Designing an antibody Fv against Repressor protein C2

The site on Repressor protein C2 posed a mixed chemical problem. Along a largely helical surface, isoleucines and alanines that invite burial lay among arginines, lysines, acids and a histidine, which need water or polar partners. All structures and binding outcomes here were computed predictions, and none was measured experimentally.

Target sequence: MKAKEFANKFGVSVEEMCRITELSRQGLNDIVSGKSPKPSKAKRIALHNLRDYAAICRAQDIKKANEDYENRMKMAEIFYVN

Starting Fv: VH: QVQLQQSRAELARPGASVKMSCKASGYTFTRSDIQWVKQRPGQALEWIGYIDAELEVDKNNQKFKDKATLTADKSSSTAYMQLSSLTSDDSAVYYCARYEPLNTYWGQGTTLTVSS VL: DIVLTQSPAILSVTPGDSVSLSCRASQSIGFAFHWYQQRSHESPRLLITYQFLRESGIPSRFSGNGSGTDFTLNINSVETEDFGMYFCQQNFFGKSTFGGGTKLEIK

The predicted pose of the binder on its target:
Amino acid sequence: MKAKEFANKFGVSVEEMCRITELSRQGLNDIVSGKSPKPSKAKRIALHNLRDYAAICRAQDIKKANEDYENRMKMAEIFYVN
Amino acid sequence: QVQLQQSRAELARPGASVKMSCKASGYTFTRSDIQWVKQRPGQALEWIGYIDAELEVDKNNQKFKDKATLTADKSSSTAYMQLSSLTSDDSAVYYCARYEPLNTYWGQGTTLTVSS
Amino acid sequence: DIVLTQSPAILSVTPGDSVSLSCRASQSIGFAFHWYQQRSHESPRLLITYQFLRESGIPSRFSGNGSGTDFTLNINSVETEDFGMYFCQQNFFGKSTFGGGTKLEIK
Repeated sequence: MKAKEFANKFGVSVEEMCRITELSRQGLNDIVSGKSPKPSKAKRIALHNLRDYAAICRAQDIKKANEDYENRMKMAEIFYVN
Repeated sequence: QVQLQQSRAELARPGASVKMSCKASGYTFTRSDIQWVKQRPGQALEWIGYIDAELEVDKNNQKFKDKATLTADKSSSTAYMQLSSLTSDDSAVYYCARYEPLNTYWGQGTTLTVSS
Repeated sequence: DIVLTQSPAILSVTPGDSVSLSCRASQSIGFAFHWYQQRSHESPRLLITYQFLRESGIPSRFSGNGSGTDFTLNINSVETEDFGMYFCQQNFFGKSTFGGGTKLEIK
């Protein structure tokens, strides 16, 4: 798997993935392709940051779901008064 | 029930070092960061740094780079902060906190007094 | 480095009043923005995480909103136990900054 494909499946651009992980594009590609099998501090930092980013994404998804629910509840009110 | 039990109050002289502890219980210690925060009397909270014991990574606020050293012992579920080259400005309450969205816990604080 | 500016520094109210506390960031920040309460002689207590998510056990009279650089904590019908200090915090991949605080006091 290449860095761009991995980033897209994660839900971000490859440029964003590099920023989150603090890795170069080559460093990211080496890790996701299996060309960097040894543990490293760079991998541990990347993992820490990706976990944190996933929590942010979850919070954003909750906000969107709540907004969509409230919008549907407002739209349905037309049947109450009509 | 999550608990963070911090070590007892410390009295130290200028130039000395102290090492504080933060013992975690009621959760898997390695699943969350331990954050460290300083608060001088009547003042705002000041972030010192974090440690991720699972991943063995830590970062400090640049202000505390040469002041605070963060470590952890996974076998005892304990995080440590060492403060070096103490001055009166280091007199404060120091908190540890388990950082977890929707379930963050703070320790009770350790008071450090630095006096001649 | 991000600076969080809280206003007002002191807010004097009567129980039952509804209030808004402000925190402004020096630059646009992400979603990892949090509010804490600290009563006298106590550890800080997380109220609101990720701008709007209420922490477990926090009464519904507390709510948060905002985005970008401007954030607000709302307290509807202040109760006597709500008096104390309130701090905002931003987090950027583990690195953190706190605001200077707002003291909520009885009028």

Numbering runs sequentially along each chain, not by an antibody convention. H: and L: mark the heavy and light chains, and unprefixed residues belong to the target.

In the starting model, H:Asp33, H:Tyr50, H:Asp52 and H:Leu55 surrounded His48, flanked by salt bridges from H:Glu54 to Arg51 and from H:Lys59 to Glu22. The light chain covered the more hydrophobic stretch from Ile56 to Lys63. This design was the first running best.

The first step, H:Glu54Gln/H:Glu56Trp/L:Phe52Lys, scored below the start. In CDR-L2, the phenylalanine had rested against Ile62 and Lys63, whereas lysine found no stable partner. In CDR-H2, the Arg51 salt bridge became a hydrogen bond, and tryptophan only grazed Arg44, as glutamate had. The pose shifted too. Lost packing and lost charge pairing were both plausible causes.

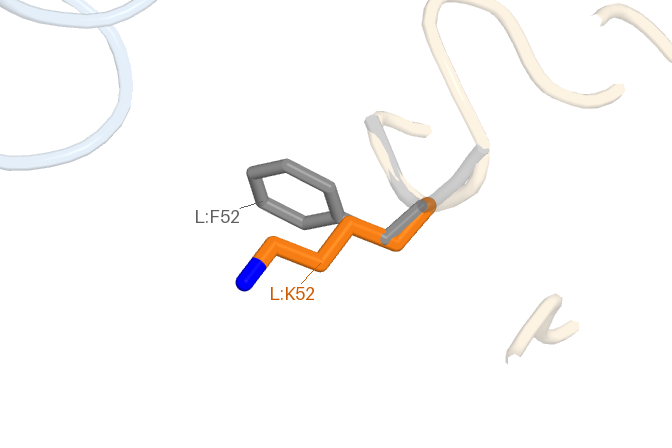
L:Phe52Lys, with the old binder laid onto the new pose, has the old side chain in gray and the new in orange; target residues, blue in close-ups, are too distant to appear. These views use one predicted model apiece and draw its polar contacts as dashes; some don't hold up in repeat predictions, and the text doesn't count them.

H:Glu54Tyr/L:Phe31Leu/L:Phe93Gly scored about level with the start and was not kept. Tyrosine gave up the Arg51 salt bridge, leucine in CDR-L1 retained Ala59 and Gln60 but not Lys63, and glycine in CDR-L3 left Ile20, Asn49 and Tyr53 behind. The contacts did not explain why these losses cost so little.

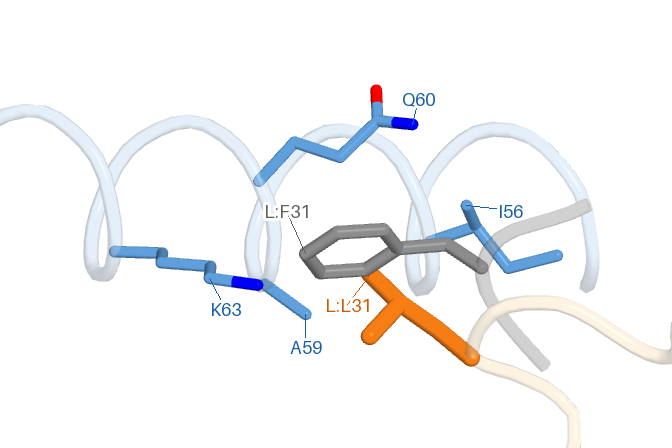
L:Phe31Leu is shown beside Ile56, Ala59, Gln60 and Lys63.

L:Phe92Tyr alone made no real difference and was also set aside. Neither ring at this CDR-L3 position held steadily to the target, so the added hydroxyl presumably had little to do.

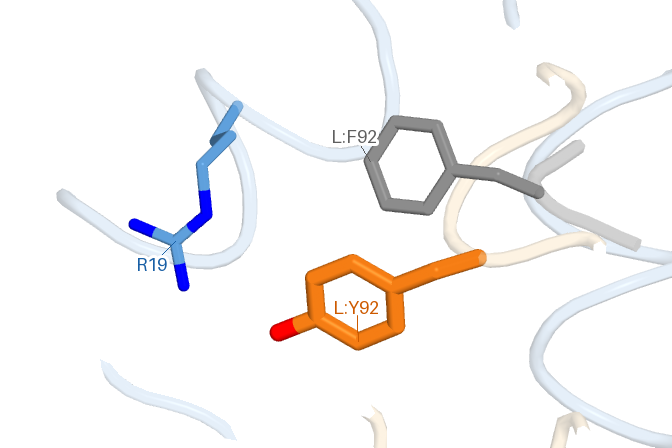
L:Phe92Tyr is shown with Arg19.

With L:Tyr50Arg, the design scored below the running best. This CDR-L2 tyrosine had covered Ile56 and Ala59, while arginine made no lasting contact. The pose moved, and L:Phe31 left Ala59, Gln60 and Lys63 for Tyr53. A flexible, charged side chain was probably a poor replacement for a flat ring over a nonpolar patch.

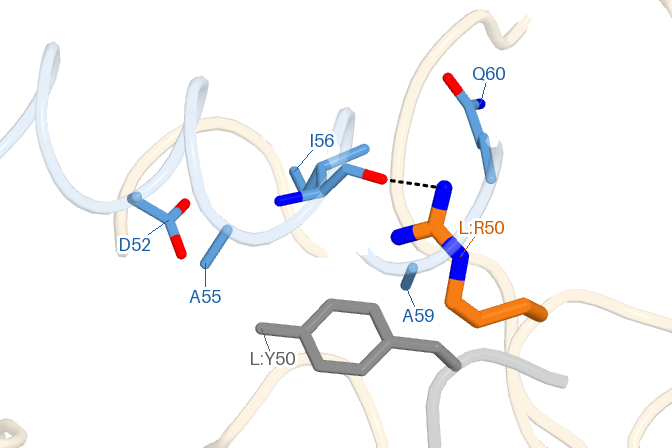
L:Tyr50Arg appears with Asp52, Ala55, Ile56, Ala59 and Gln60.

H:Tyr50Thr/H:Asp52Leu/H:Tyr99Asn also scored below the start. In CDR-H2, threonine no longer reached His48, although leucine still lay against it; H:99 in CDR-H3 had no steady contact either way. Nearby, H:Glu54 lost its salt bridge, and H:Leu55 lost Leu47 and its backbone hydrogen bond to Arg44. Reshaping the histidine's surroundings seemed to unsettle the whole loop.

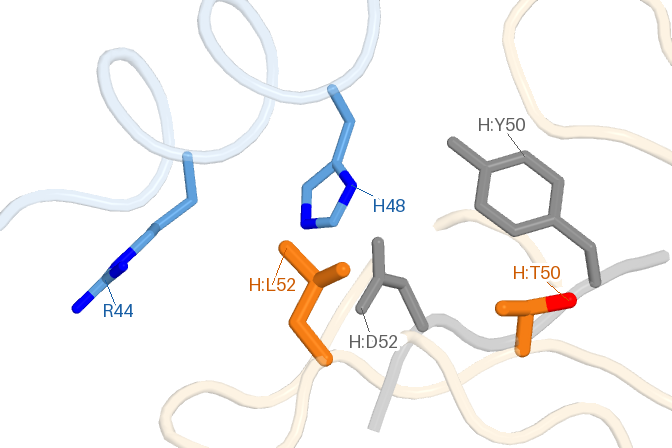
H:Asp52Leu and H:Tyr50Thr are drawn with Arg44 and His48.

The next step, H:Tyr50Asn/L:Tyr50Ser/L:Phe92Ala, scored below the running best. Asparagine lost His48, and serine merely brushed Ala59 where tyrosine had covered both it and Ile56. L:92 stayed out of contact, while L:Phe93 picked up Arg19. Replacing both tyrosines with small polar residues likely buried less surface, though their shares could not be separated.

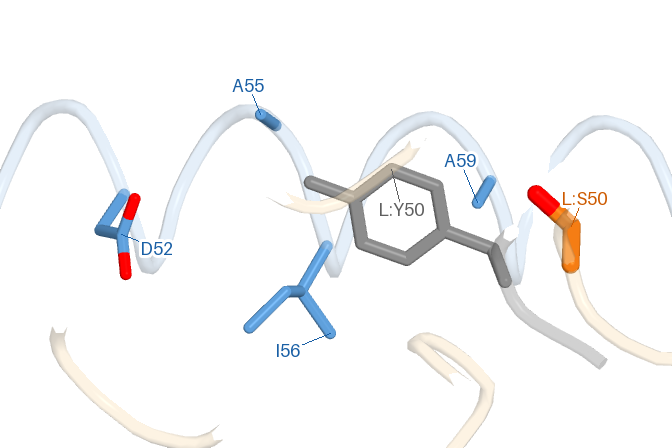
L:Tyr50Ser is shown with Asp52, Ala55, Ile56 and Ala59.

On its own, H:Asp33Gly in CDR-H1 scored below the start. The aspartate had lain against His48 and hydrogen-bonded to it. Glycine did neither, and H:Asp52 lost the histidine too. New contacts from H:Tyr99 to the target's Asp52 and from H:Leu102 to Arg58 did not compensate, suggesting that a side chain here helped seat the heavy chain.

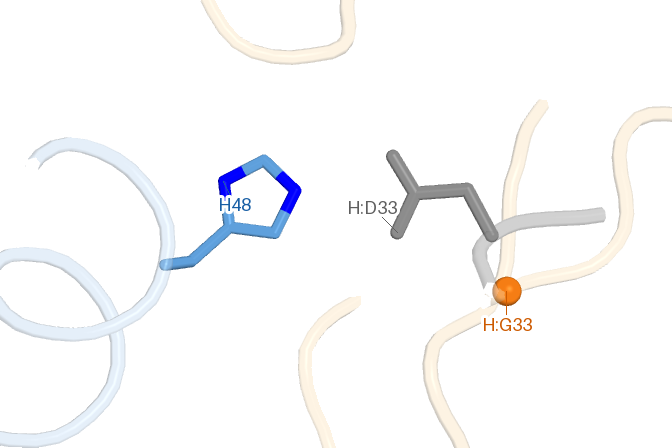
H:Asp33Gly is drawn beside His48.

H:Leu55Tyr/H:Val57Trp/L:Tyr50Ile scored below the running best. Beforehand, H:Leu55 had touched Leu47 and His48 and made a backbone hydrogen bond to Arg44, H:Val57 had fitted against Arg44 and Ile45, and L:Tyr50 had covered Ile56 and Ala59. The variant could not be placed reliably, so crowding by the larger CDR-H2 rings remained only a guess.

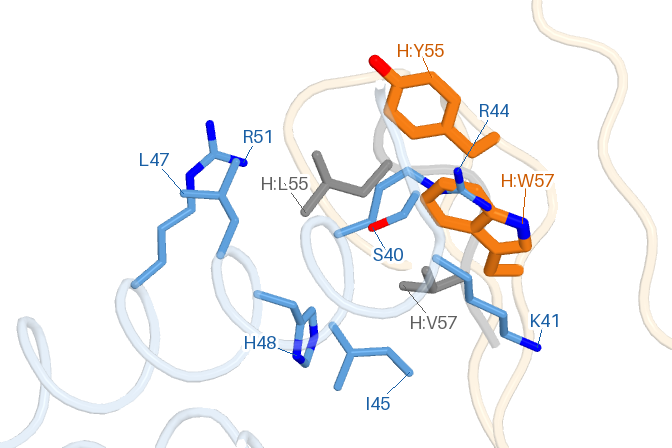
H:Val57Trp and H:Leu55Tyr are laid onto the earlier pose, near Arg44, Ile45, Leu47 and His48.

H:Tyr50Val/H:Glu54Thr/H:Lys59Arg likewise scored below the start. Arginine preserved the salt bridge to Glu22, but valine lost His48 and threonine lost Arg51. Elsewhere, H:Asp52 gained a hydrogen bond to His48 and L:Phe93 slipped off Tyr53. Since the second step had tolerated losing the Arg51 bridge, the missing tyrosine was a reasonable suspect.

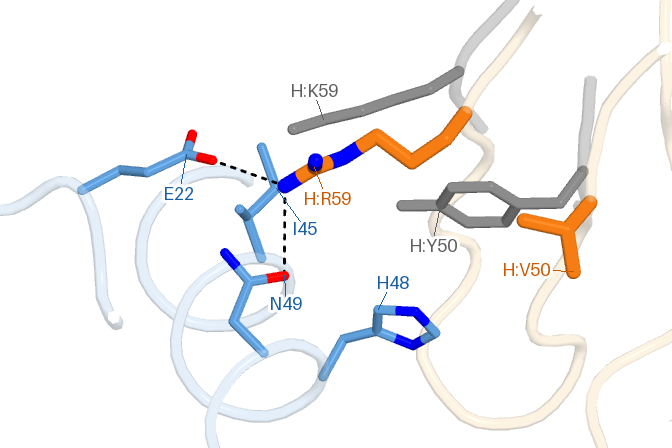
H:Lys59Arg and H:Tyr50Val appear with Glu22, Ile45, His48 and Asn49.

H:Pro101His/L:Gly30Leu/L:Phe92Tyr scored above the start and became the running best. Leucine in CDR-L1 reached Ile56, which glycine had not. Histidine in CDR-H3 only skimmed Arg58, where proline had skimmed Ala55 and Arg58, and L:92 still had no steady partner. The new aliphatic packing was the most natural explanation, although the leucine was never tested alone.

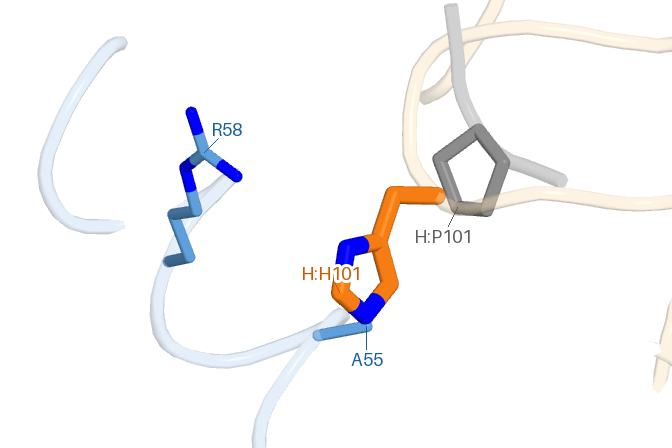
H:Pro101His is shown with Ala55 and Arg58.

Built on that design, H:Tyr50Phe/H:Glu56Ile/L:Phe93Tyr scored below it. Phenylalanine did not hold His48, and isoleucine lost a glancing contact with Arg44. The L:93 ring exchanged Ile20, Asn49, Asp52 and Tyr53 for Arg44, Ile45 and His48, while H:Asp52 lost His48 and L:Phe52 lost Ile62. Removing one hydroxyl and adding another may have been enough to rearrange the interface.

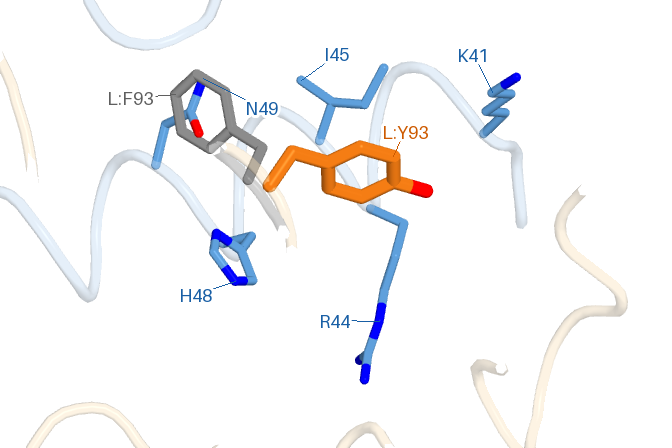
L:Phe93Tyr, with the old binder laid onto the new pose, is drawn near Arg44, Ile45, His48 and Asn49.

H:Glu56Asp/L:Phe31Leu/L:Leu53Met scored above the running best, and all three changes were carried forward. Methionine in CDR-L2 spanned Ala59 and Ile62, where leucine had by then reached only Ile62. L:Leu31 kept Ala59, Gln60 and Lys63 but released Ile56, and H:56 remained at the fringe of Arg44. A hydrogen bond to His48 passed from H:Asp33 to H:Asp52. The pliable methionine may have fitted the helix more closely, but no change was isolated.

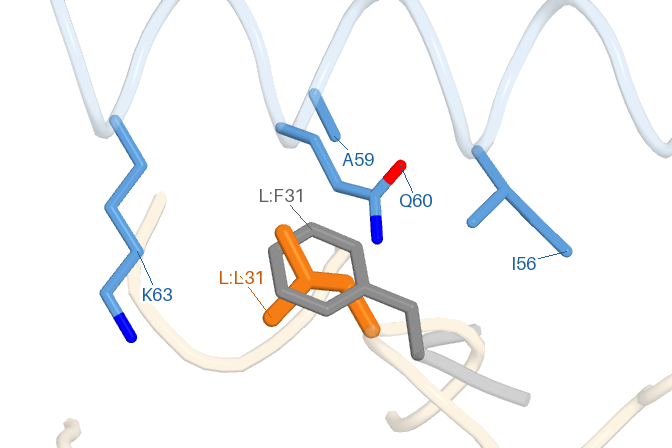
L:Phe31Leu appears with Ile56, Ala59, Gln60 and Lys63.

H:Asp33Tyr/H:Val57Gly/L:Phe52Val scored below the new running best. Tyrosine still touched His48, and valine retained Ala59, Ile62 and Lys63. Glycine, however, gave up Arg44 and Ile45 for a faint contact with Lys41. H:Asp52 now paired with Arg44, while H:Tyr50 lost His48 and H:Glu54 lost Arg51. The trouble therefore appeared to lie in the heavy chain.

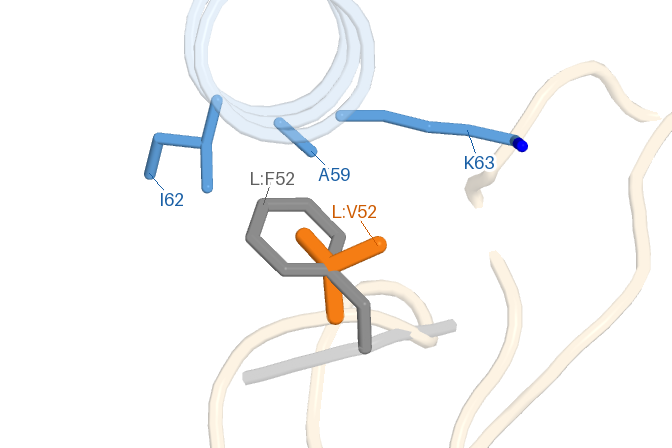
L:Phe52Val, with the old binder laid onto the new pose, is shown beside Ala59, Ile62 and Lys63.

H:Asp33Arg/H:His101Arg/H:Leu102Tyr scored roughly even with the running best and was not adopted. Both arginines formed salt bridges with the target's Asp52, replacing contacts with His48 and Ala55 respectively. Tyrosine kept leucine's contact with Arg58 and added a hydrogen bond. Perhaps the new polar pairs only repaid the lost packing and the cost of shedding water.

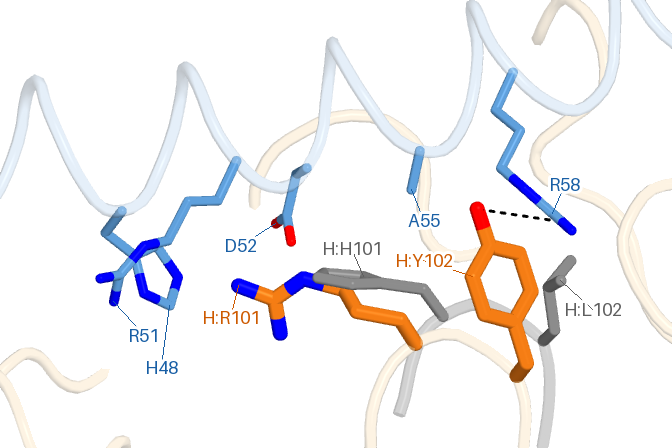
H:His101Arg and H:Leu102Tyr are drawn with His48, Arg51, Asp52, Ala55 and Arg58.

With H:Arg31Glu/H:Val57Gln/L:Gly94Asn, the design scored far below the running best. The CDR-H1 arginine had leaned on Arg51 despite their like charges, yet glutamate formed no salt bridge in its place. Glutamine left Arg44 and Ile45 for Lys41. In CDR-L3, where glycine had just grazed Asp52, asparagine hydrogen-bonded to His48 and Asn49. Meanwhile H:Asp33 and H:Tyr50 lost His48, and H:Asp33 and H:Asp52 paired with Arg44. Dismantling the histidine's pocket probably outweighed the new bonds.

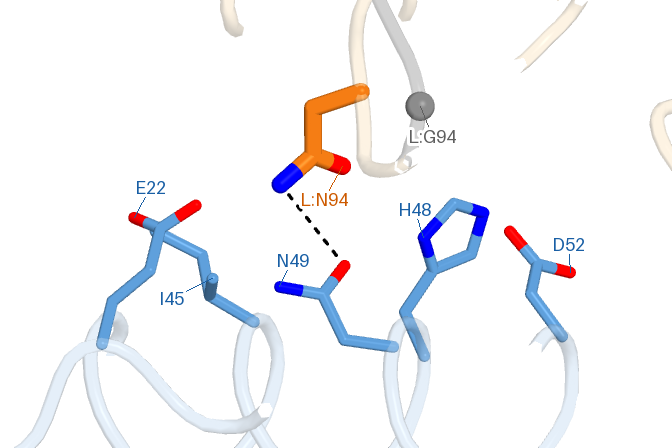
L:Gly94Asn is shown with Glu22, Ile45, His48, Asn49 and Asp52.

The single change H:Glu100Thr scored above the running best and was kept. Neither residue at this CDR-H3 position touched the target steadily, but neighbouring H:His101 gained a backbone hydrogen bond to Arg58. The benefit was presumably indirect, with the lost charge or the shorter, branched side chain letting the loop settle differently.

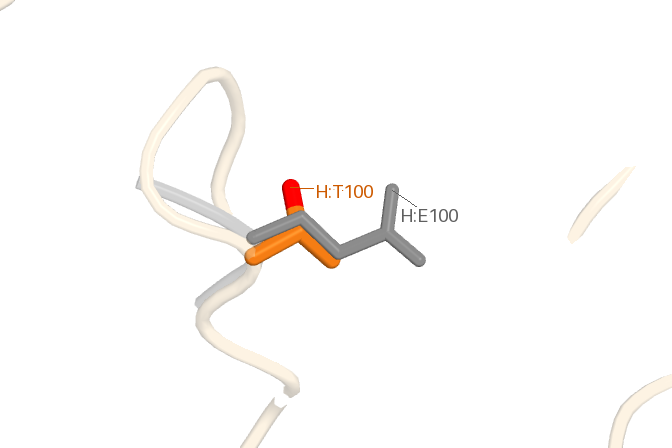
H:Glu100Thr is shown with no target residue near enough to draw.

That design was the overall best. It carried H:Glu56Asp/H:Glu100Thr/H:Pro101His and L:Gly30Leu/L:Phe31Leu/L:Leu53Met/L:Phe92Tyr and scored far above the start, although its interface was predicted with only moderate confidence.

Final Fv: VH: QVQLQQSRAELARPGASVKMSCKASGYTFTRSDIQWVKQRPGQALEWIGYIDAELDVDKNNQKFKDKATLTADKSSSTAYMQLSSLTSDDSAVYYCARYTHLNTYWGQGTTLTVSS VL: DIVLTQSPAILSVTPGDSVSLSCRASQSILLAFHWYQQRSHESPRLLITYQFMRESGIPSRFSGNGSGTDFTLNINSVETEDFGMYFCQQNYFGKSTFGGGTKLEIK

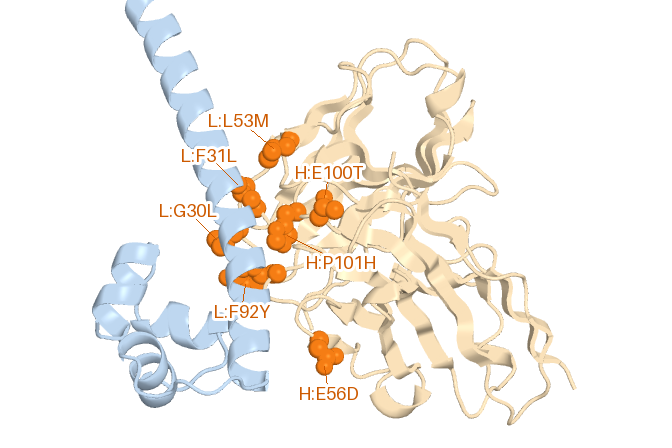
The whole final complex has the target in pale blue, the binder in pale orange and side chains that differ from the start as orange spheres.

Around His48, the predictions favored a partly polar pocket, with H:Tyr50 and H:Asp52 supplying hydrogen bonds and H:Asp33 alongside. Modest aliphatic residues, H:Leu55 and H:Val57, covered the stretch from Arg44 to His48. H:Lys59 and H:Glu54 supplied flanking salt bridges, though the latter seemed dispensable in one combination. In CDR-H3, threonine was preferred to glutamate at H:100, beside a histidine that reached Arg51, Asp52, Ala55 and Arg58.

From Ile56 to Lys63, the predictions favored broad hydrophobic cover: tyrosine at L:50, phenylalanine at L:52, leucines at L:30 and L:31, and methionine at L:53, the last three supported only in combinations. They disfavored arginine at L:50 and glycine at H:33. Every variant that replaced H:Tyr50, H:Val57 or L:Phe52 also scored lower, always alongside other changes. Extra salt bridges and hydrogen bonds did not guarantee better predicted binding, particularly when the packing around His48 was lost.